Side-chain replacements in an antibody Fv against a putative acyl carrier protein

The starting design was an antibody Fv set against a largely helical surface of its target, a putative acyl carrier protein from bacteria. The complexes were modeled, and every binding outcome was predicted from them rather than measured.

Target: MELHERLEALFREVFDDERLVLTDETTARDISKWDSLAHINLMFSLEQAFGVRFKGNELADMKNIGELKAFLQAQQLR

Starting design: VH: QVQLVQSGAEVKKPGSSVKVSCKASGGSFNIDLHHWVRQAPGQGLEWIGRIFPLFGETNYNQKFKGRATITADKSTSTAYMELSSLRSEDTAVYYCARHGEGYDDAAEYWGQGTLVTVSS VL: QIQLTQSPSSLSASVGDRVTITCSASSSVGFFYWYQQKPGKAPKAWIYYTDNLQSGVPSRFSGSGSGTDYTLTISSLQPEDFATYYCQQENGYSSTFGGGTKVEIK

Predicted starting complex, target first:
């Protein structure tokens, strides 16, 4: 399963929305259920699913899904 | 709250296989890591492997690669660990463990354990 | 595979003593945890991410460390603290436990 498909499946599970569609330009503002509790749950789910650890506000500081994918890809090279 | 209930104790002959189940209730089964750990009598803890059910992704301790198979059934919220080619040194209590939700990334929930005895 | 060497393997201490358990990794680890186990029971998560106490863990417990060297400390040992303690590391691919430290009453 490619990174985009994995990410989309994870977001659908976390936000309980089977119709949710991600693009590289998707932002937190585009996902109405993305409140502060959902943000915390998403952060930990990403950490578990991809074996990464976010420092400080790293996830919150990402502009869009494209930046998140780039971050995850960089972690996988290591 | 999360509960992990494992299948009952088993007595097996050398060379056979065992499949231990771990039914989870509560929590978010698909997006939690599910670990398997064993403890031989009088010995320490030994990590066998883990699964992330949403992706079906597994990782194994090298010692058990080729003999251990970890699977998950999302429809029943049940994880399984199968160990093949059993030997007497595989006699142990087998635990499933699951990370907590949110900030609790440690394996905070453990099943009751399943004693597997391998004897001729 | 990362090996964890836990020291001491056992210790005897009196109620009120300060107890220190160490865990040394063969190389840098990603995530580091401590567990408490009493005889006949499953292990309990005790400390996660090096120094964060699990809910319900008394404040006399603390964790510290970085890189390869980690410590669990009990500032004033209590009767309910007599147990075996295990360290664990995870690096995103695999996990390892230390050999355990049995804390016994003197």
């Amino acid at each position: 399963m490619e990174l985009h498909e994995r990410l989309e499946a994870l977001f659908r599970e976390v936000f309980d929305d089977e119709r949710l569609v991600l693009t590289d330009e998707t932002t937190a503002r585009d996902i109405s259920k993305w409140d502060s509790l959902a943000h915390i749950n998403l952060m930990f789910s990403l950490e578990q699913a991809f074996g990464v650890r976010f420092k400080g506000n790293e996830l919150a500081d990402m502009k869009n899904i494209g930046e998140l994918k780039a971050f995850l890809q960089a972690q996988q090279l290591r | 709250q999360v509960q992990l209930v494992q299948s009952g104790a088993e007595v097996k002959k050398p060379g056979s296989s065992v499949k231990v189940s771990c039914k989870a209730s509560g929590g978010s089964f698909n997006i939690d890591l599910h670990h398997w750990v064993r403890q031989a009598p009088g010995q320490g803890l030994e990590w066998i492997g883990r699964i992330f059910p949403l992706f079906g992704e597994t990782n194994y301790n090298q010692k058990f690669k080729g003999r251990a198979t970890i699977t998950a059934d999302k429809s029943t919220s049940t994880a399984y660990m199968e160990l093949s080619s059993l030997r007497s040194e595989d006699t142990a209590v087998y635990y499933c463990a699951r990370h907590g939700e949110g900030y609790d990334d440690a394996a905070e929930y453990w099943g009751q354990g399943t004693l597997v005895t391998v004897s001729s | 595979q990362i090996q964890l060497t836990q020291s001491p393997s056992s210790l005897s201490a009196s109620v009120g003593d300060r107890v220190t358990i160490t865990c040394s990794a063969s190389s840098s680890v990603g995530f580091f945890y401590w567990y408490q186990q009493k005889p006949g029971k499953a292990p309990k998560a005790w400390i996660y991410y090096t120094d964060n106490l699990q809910s319900g863990v008394p404040s006399r417990f603390s964790g510290s460390g970085s890189g390869t060297d980690y410590t669990l400390t009990i500032s004033s040992l209590q009767p309910e603290d007599f147990a075996t303690y295990y360290c664990q590391q995870e690096n995103g691919y695999s996990s390892t436990f230390g050999g355990g430290t049995k804390v016994e009453i003197k």

Numbering runs sequentially along each chain, and binder residues are marked heavy or light. In CDR-H1, heavy Asn30 hydrogen-bonded to target Glu13, heavy Ile31 lay against target Leu10 and Glu13, and heavy Leu33 met target Gln48. In CDR-H2, heavy Phe52, Leu54 and Phe55 covered target Arg6, Ala9, Leu10, Glu13, Gln48, Ala49 and Phe50, while heavy Glu57 paired with target Arg6. Heavy Tyr103 rested on target Ile40 and Phe44, and light Phe31 and Tyr49 on target Arg53. Each step made one replacement in the parent, the best design so far.

Step 1. Heavy Gly100→Asn added a side chain at a CDR-H3 position that had no lasting contact with the target. In this model, the replacement appeared to leave the binder no better or worse at binding, and the parent was kept. The asparagine found no steady partner either. Neighboring heavy Glu101 came to rest on target Phe44, without evident benefit.

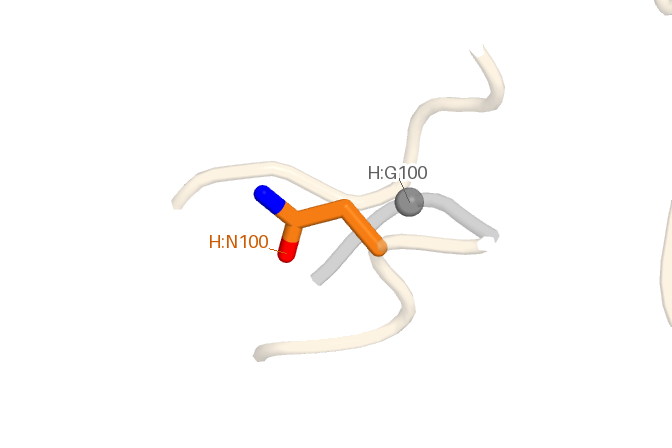
Heavy Gly100→Asn, with the old side chain gray and the new one orange; target residues, blue in the close-ups, are too distant to appear here. Throughout, dashed lines are the polar contacts of just the one model drawn; some don't hold up in repeat predictions, and the text doesn't count them.

Step 2. Heavy Asp105→Ser removed a negative charge from CDR-H3, at a residue that did not consistently touch the target. Predicted binding deteriorated, so the aspartate stayed. The serine also lacked a stable contact, leaving the loss unexplained by the interface. The aspartate may have supported the loop's shape or charge balance.

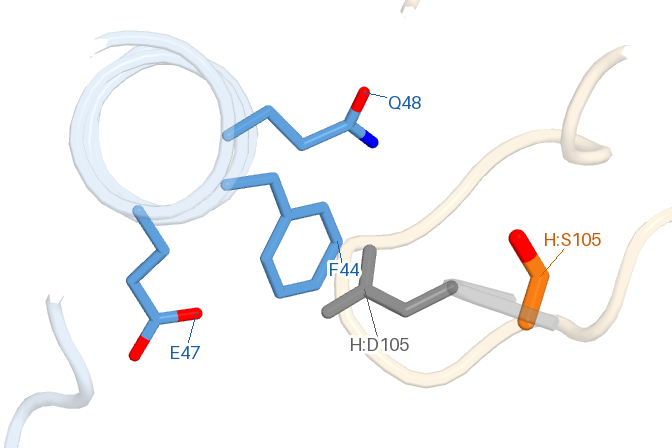
Heavy Asp105→Ser, with target Phe44, Glu47 and Gln48.

Step 3. Heavy Tyr103→Lys put a flexible, positive side chain in place of the CDR-H3 ring that lay on target Ile40 and Phe44. It probably made no difference to modeled binding, and was not adopted. The lysine gave up that packing and only grazed target Asn41, which suggested that the ring contributed little in this parent.

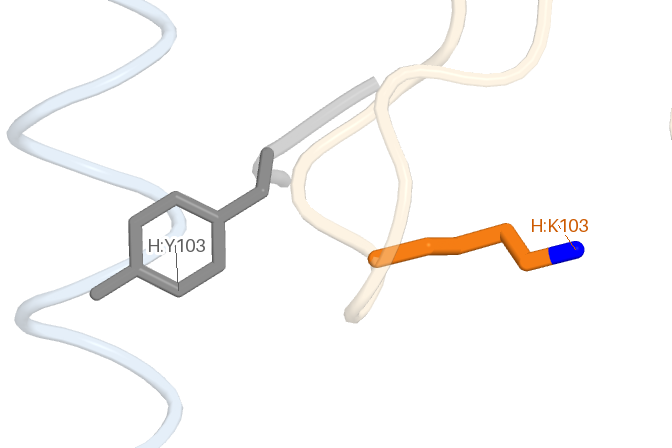
Heavy Tyr103→Lys, with the old binder superimposed on the new pose and no target residue near enough to draw.

Step 4. Heavy Glu57→Trp exchanged the CDR-H2 acid that formed a salt bridge with target Arg6 for a large aromatic residue. Our model suggested that this severely hindered recognition of the target, and the parent stood. The variant could not be placed reliably, so its contacts were unknown. Loss of the charge pair, the added bulk, or both could have been responsible.

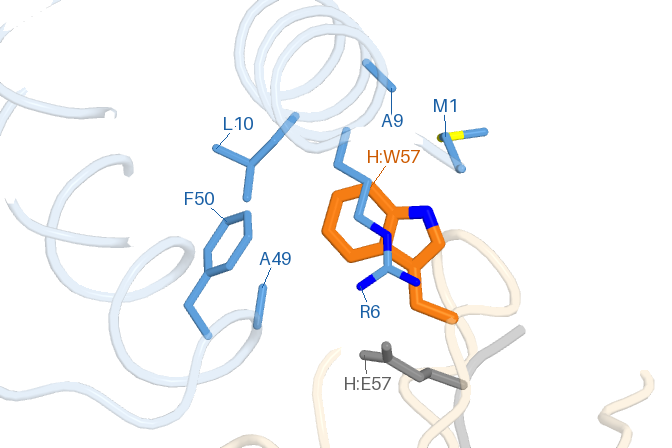
Heavy Glu57→Trp, with target Met1, Arg6, Ala9, Leu10, Ala49 and Phe50.

Step 5. Heavy Asp32→Gly removed a CDR-H1 side chain that only brushed target Gln48. Under this replacement, predicted affinity held steady, and the parent was retained. The glycine had no persistent contact. Elsewhere, heavy Phe52 lost its packing against target Gln48, and light Phe31 reached target Val52. The aspartate seemed to have been adding little.

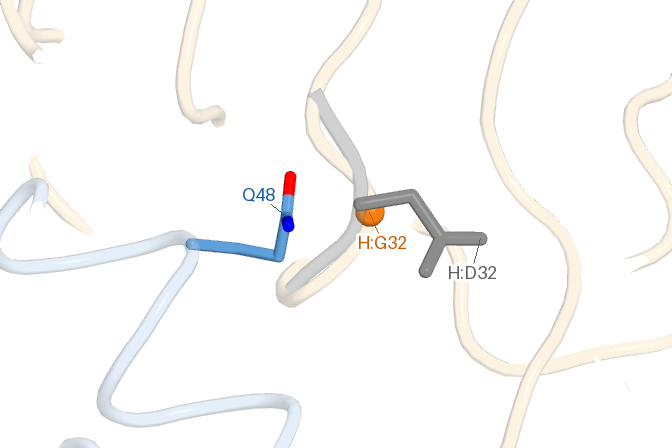
Heavy Asp32→Gly, with target Gln48.

Step 6. Heavy Asp32→Glu lengthened the same acid, which skimmed target Gln48, by one methylene group. In terms of predicted binding, it left the binder about on par with the parent, and was set aside. The glutamate touched target Phe44 and Gln48 only lightly, while heavy Phe55 came away from target Ala49. Extra reach apparently gave the carboxylate no useful partner.

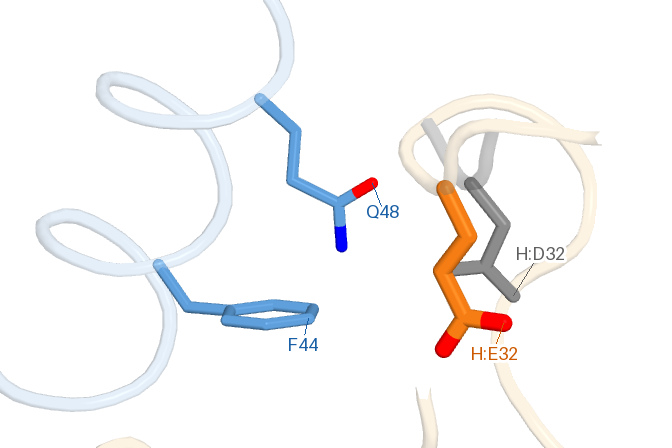
Heavy Asp32→Glu, with target Phe44 and Gln48.

Step 7. Light Tyr49→Arg placed a positive charge in CDR-L2, where the tyrosine had leaned on target Arg53. In this model, the binder appeared neither better nor worse at binding, so the tyrosine stayed. The arginine lay against target Phe44 and formed a salt bridge with target Glu47, but it also sat near the positive target Arg53. Attraction and repulsion may have canceled, which is why a new salt bridge should be judged together with the charges around it.

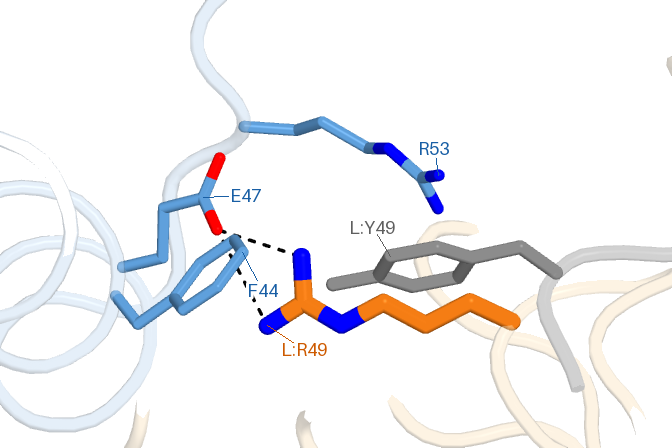
Light Tyr49→Arg, with target Phe44, Glu47 and Arg53.

Step 8. Heavy Glu57→Asp shortened the CDR-H2 acid paired with target Arg6. Computed binding of the target improved, and this variant became the parent. The aspartate kept the salt bridge, and light Tyr49 gained packing against target Phe44. A shorter side chain has less freedom to lose on binding, so it may have made the same pair at lower cost. Together with the tryptophan result, this pointed to a preference for a compact acid.

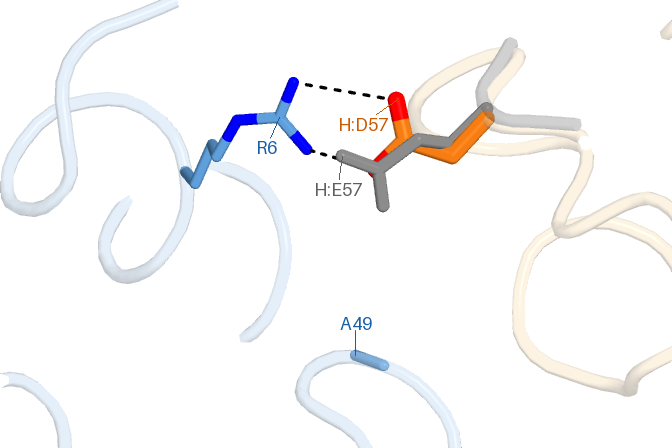
Heavy Glu57→Asp, with target Arg6 and Ala49.

Step 9. Light Phe31→Val traded the CDR-L1 ring resting on target Arg53 for a small branched side chain. The replacement probably had no effect on predicted binding, and was not carried forward. The valine scarcely reached target Arg53, and light Tyr49 lost its contact with target Phe44. Neither piece of packing seemed essential.

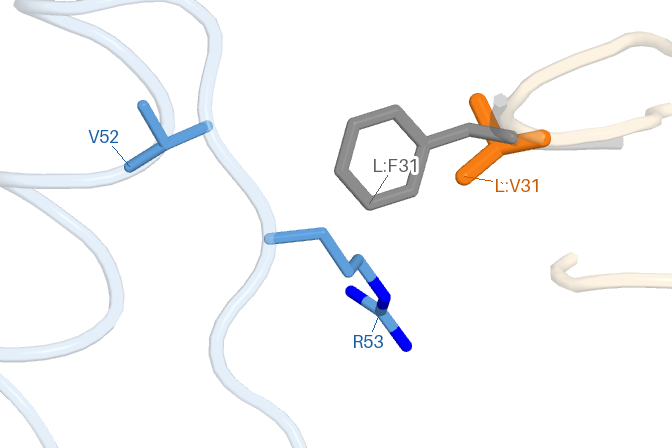
Light Phe31→Val, with target Val52 and Arg53.

Step 10. Heavy Phe52→Ile changed a CDR-H2 residue that, in this parent, sat against target Leu10, Gln48 and Ala49. Our model suggested that the replacement greatly hindered recognition, so the phenylalanine was kept. No dependable arrangement of the complex emerged. Both residues are hydrophobic, so shape was the likely issue: a shorter, branched side chain may not span these target residues as a flat ring does.

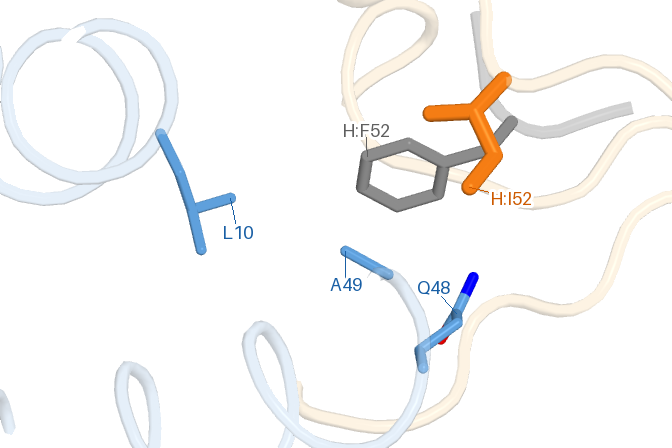
Heavy Phe52→Ile, with target Leu10, Gln48 and Ala49.

Step 11. Heavy Ile31→Trp enlarged the CDR-H1 side chain nestled against target Leu10 and Glu13. Under this replacement, predicted affinity went down sharply, and the parent was unchanged. The modeled placement was too uncertain for contacts to be read. A plausible cause was crowding, with the indole too large for a space that suited isoleucine.

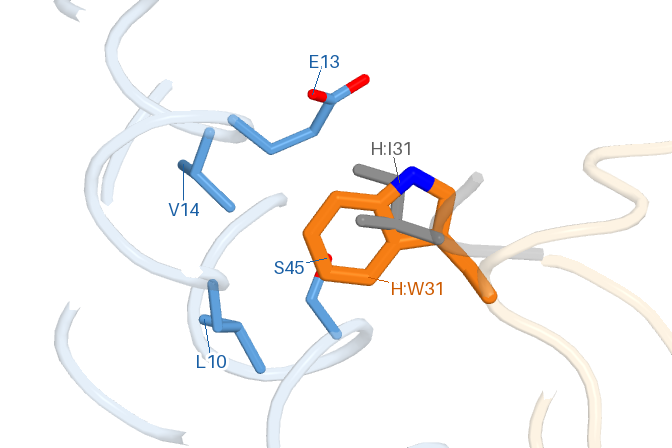
Heavy Ile31→Trp, with target Leu10, Glu13, Val14 and Ser45.

Step 12. Heavy His99→Phe put a nonpolar ring near the base of CDR-H3, where the histidine had made glancing contact with target Gln48. In terms of modeled binding, it made the binder superior to the parent, which it then succeeded. The phenylalanine itself had no steady contact with the target. However, light Glu90 gained a salt bridge with target Arg53 and light Tyr93 a hydrogen bond to the backbone of target Phe50, while light Tyr49 left target Phe44. The benefit was presumably indirect, perhaps through internal packing that repositioned CDR-L3.

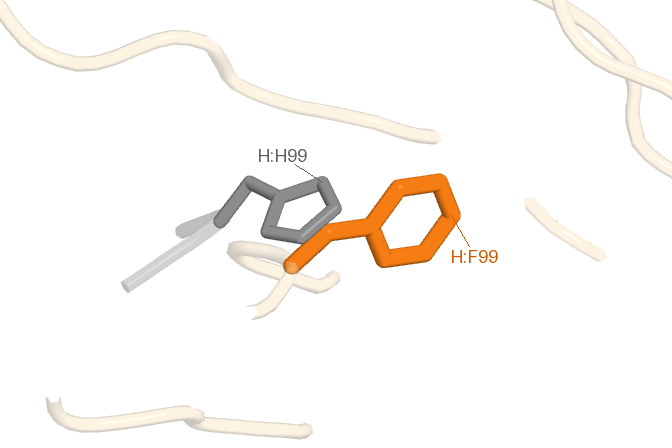
Heavy His99→Phe, with no target residue near enough to draw.

Step 13. Heavy Asp32→Asn turned the CDR-H1 acid, which by then had no stable target contact, into a neutral amide of similar size. In this model, the replacement appeared to leave the binder better at binding, and it was carried forward. The asparagine hydrogen-bonded to target Gln48. Heavy Tyr103 gained packing against target Ile40, while heavy Phe55 withdrew from target Ala49 and Phe50. An amide side chain can donate a hydrogen bond as well as accept one, which may explain why it offered something that aspartate, glutamate and glycine had not, although the latter two were tried in an earlier parent.

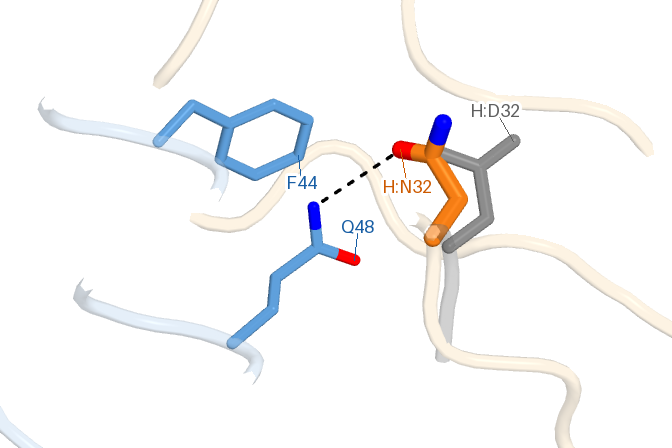
Heavy Asp32→Asn, with target Phe44 and Gln48.

Step 14. Heavy Asn32→Leu swapped the amide bonded to target Gln48 for a hydrocarbon of similar shape. Predicted binding deteriorated markedly, and the asparagine stayed. The leucine lost the hydrogen bond and settled on target Phe44. Heavy Ile31 gained contact with target Ser45 and heavy Tyr103 with target Met43, and light Tyr49 hydrogen-bonded to target Arg53. These additions did not compensate, possibly because the amide of target Gln48 had lost a polar partner within the interface.

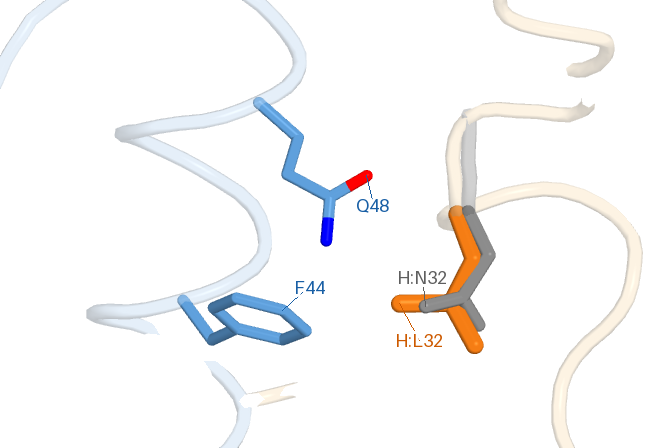
Heavy Asn32→Leu, with target Phe44 and Gln48.

Step 15. Heavy Ala107→Val enlarged a small CDR-H3 residue that lay against target Phe44. It probably impaired binding in the model, and the parent was kept. The valine had no lasting target contact, heavy Tyr103 came off target Phe44, and heavy Glu101 lost the salt bridge it had made with target Arg53 in the parent. The branched side chain may have pushed the loop out of position.

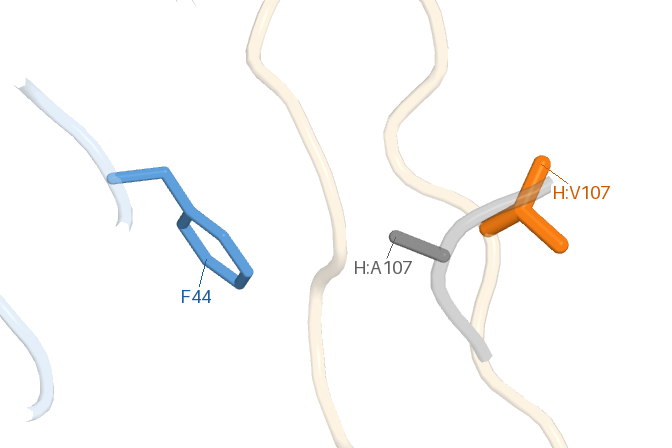
Heavy Ala107→Val, with target Phe44.

The best design overall came from step 13 and carried heavy Glu57→Asp, His99→Phe and Asp32→Asn. It was predicted to bind far better than the start, and its interface was modeled with confidence.

Final design: VH: QVQLVQSGAEVKKPGSSVKVSCKASGGSFNINLHHWVRQAPGQGLEWIGRIFPLFGDTNYNQKFKGRATITADKSTSTAYMELSSLRSEDTAVYYCARFGEGYDDAAEYWGQGTLVTVSS VL: QIQLTQSPSSLSASVGDRVTITCSASSSVGFFYWYQQKPGKAPKAWIYYTDNLQSGVPSRFSGSGSGTDYTLTISSLQPEDFATYYCQQENGYSSTFGGGTKVEIK

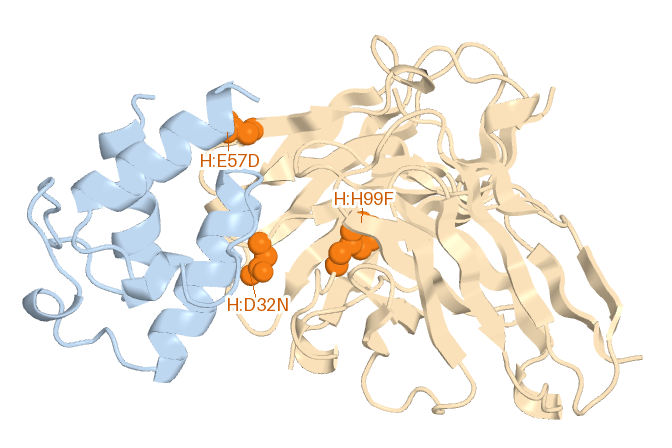
The whole final complex, with the target pale blue, the binder pale orange and the side chains that differ from the start as orange spheres.

The predictions favored closely fitted hydrophobic side chains over target Leu10 and its surroundings: a medium-sized aliphatic residue at heavy 31 and an aromatic ring at heavy 52. Heavy Leu54 shared this patch but was never varied. They also favored specific polar partners, namely a short acid at heavy 57 for target Arg6 and a neutral amide at heavy 32 for target Gln48. In the final model, the backbone of heavy Leu33 also hydrogen-bonded to that glutamine, and heavy Asn30 to target Glu13.

In CDR-H3, the predictions favored phenylalanine at heavy 99, apparently as internal support, and a small residue at heavy 107 against target Phe44. Heavy Glu101 and light Glu90 paired with target Arg53, though neither was tested directly. Heavy 103, light 31 and light 49 each tolerated the one replacement tried. The changes to avoid, according to the models, were added bulk at heavy 31, 57 or 107, loss of the ring at heavy 52, a hydrocarbon in place of the amide at heavy 32, and removal of the acid at heavy 105.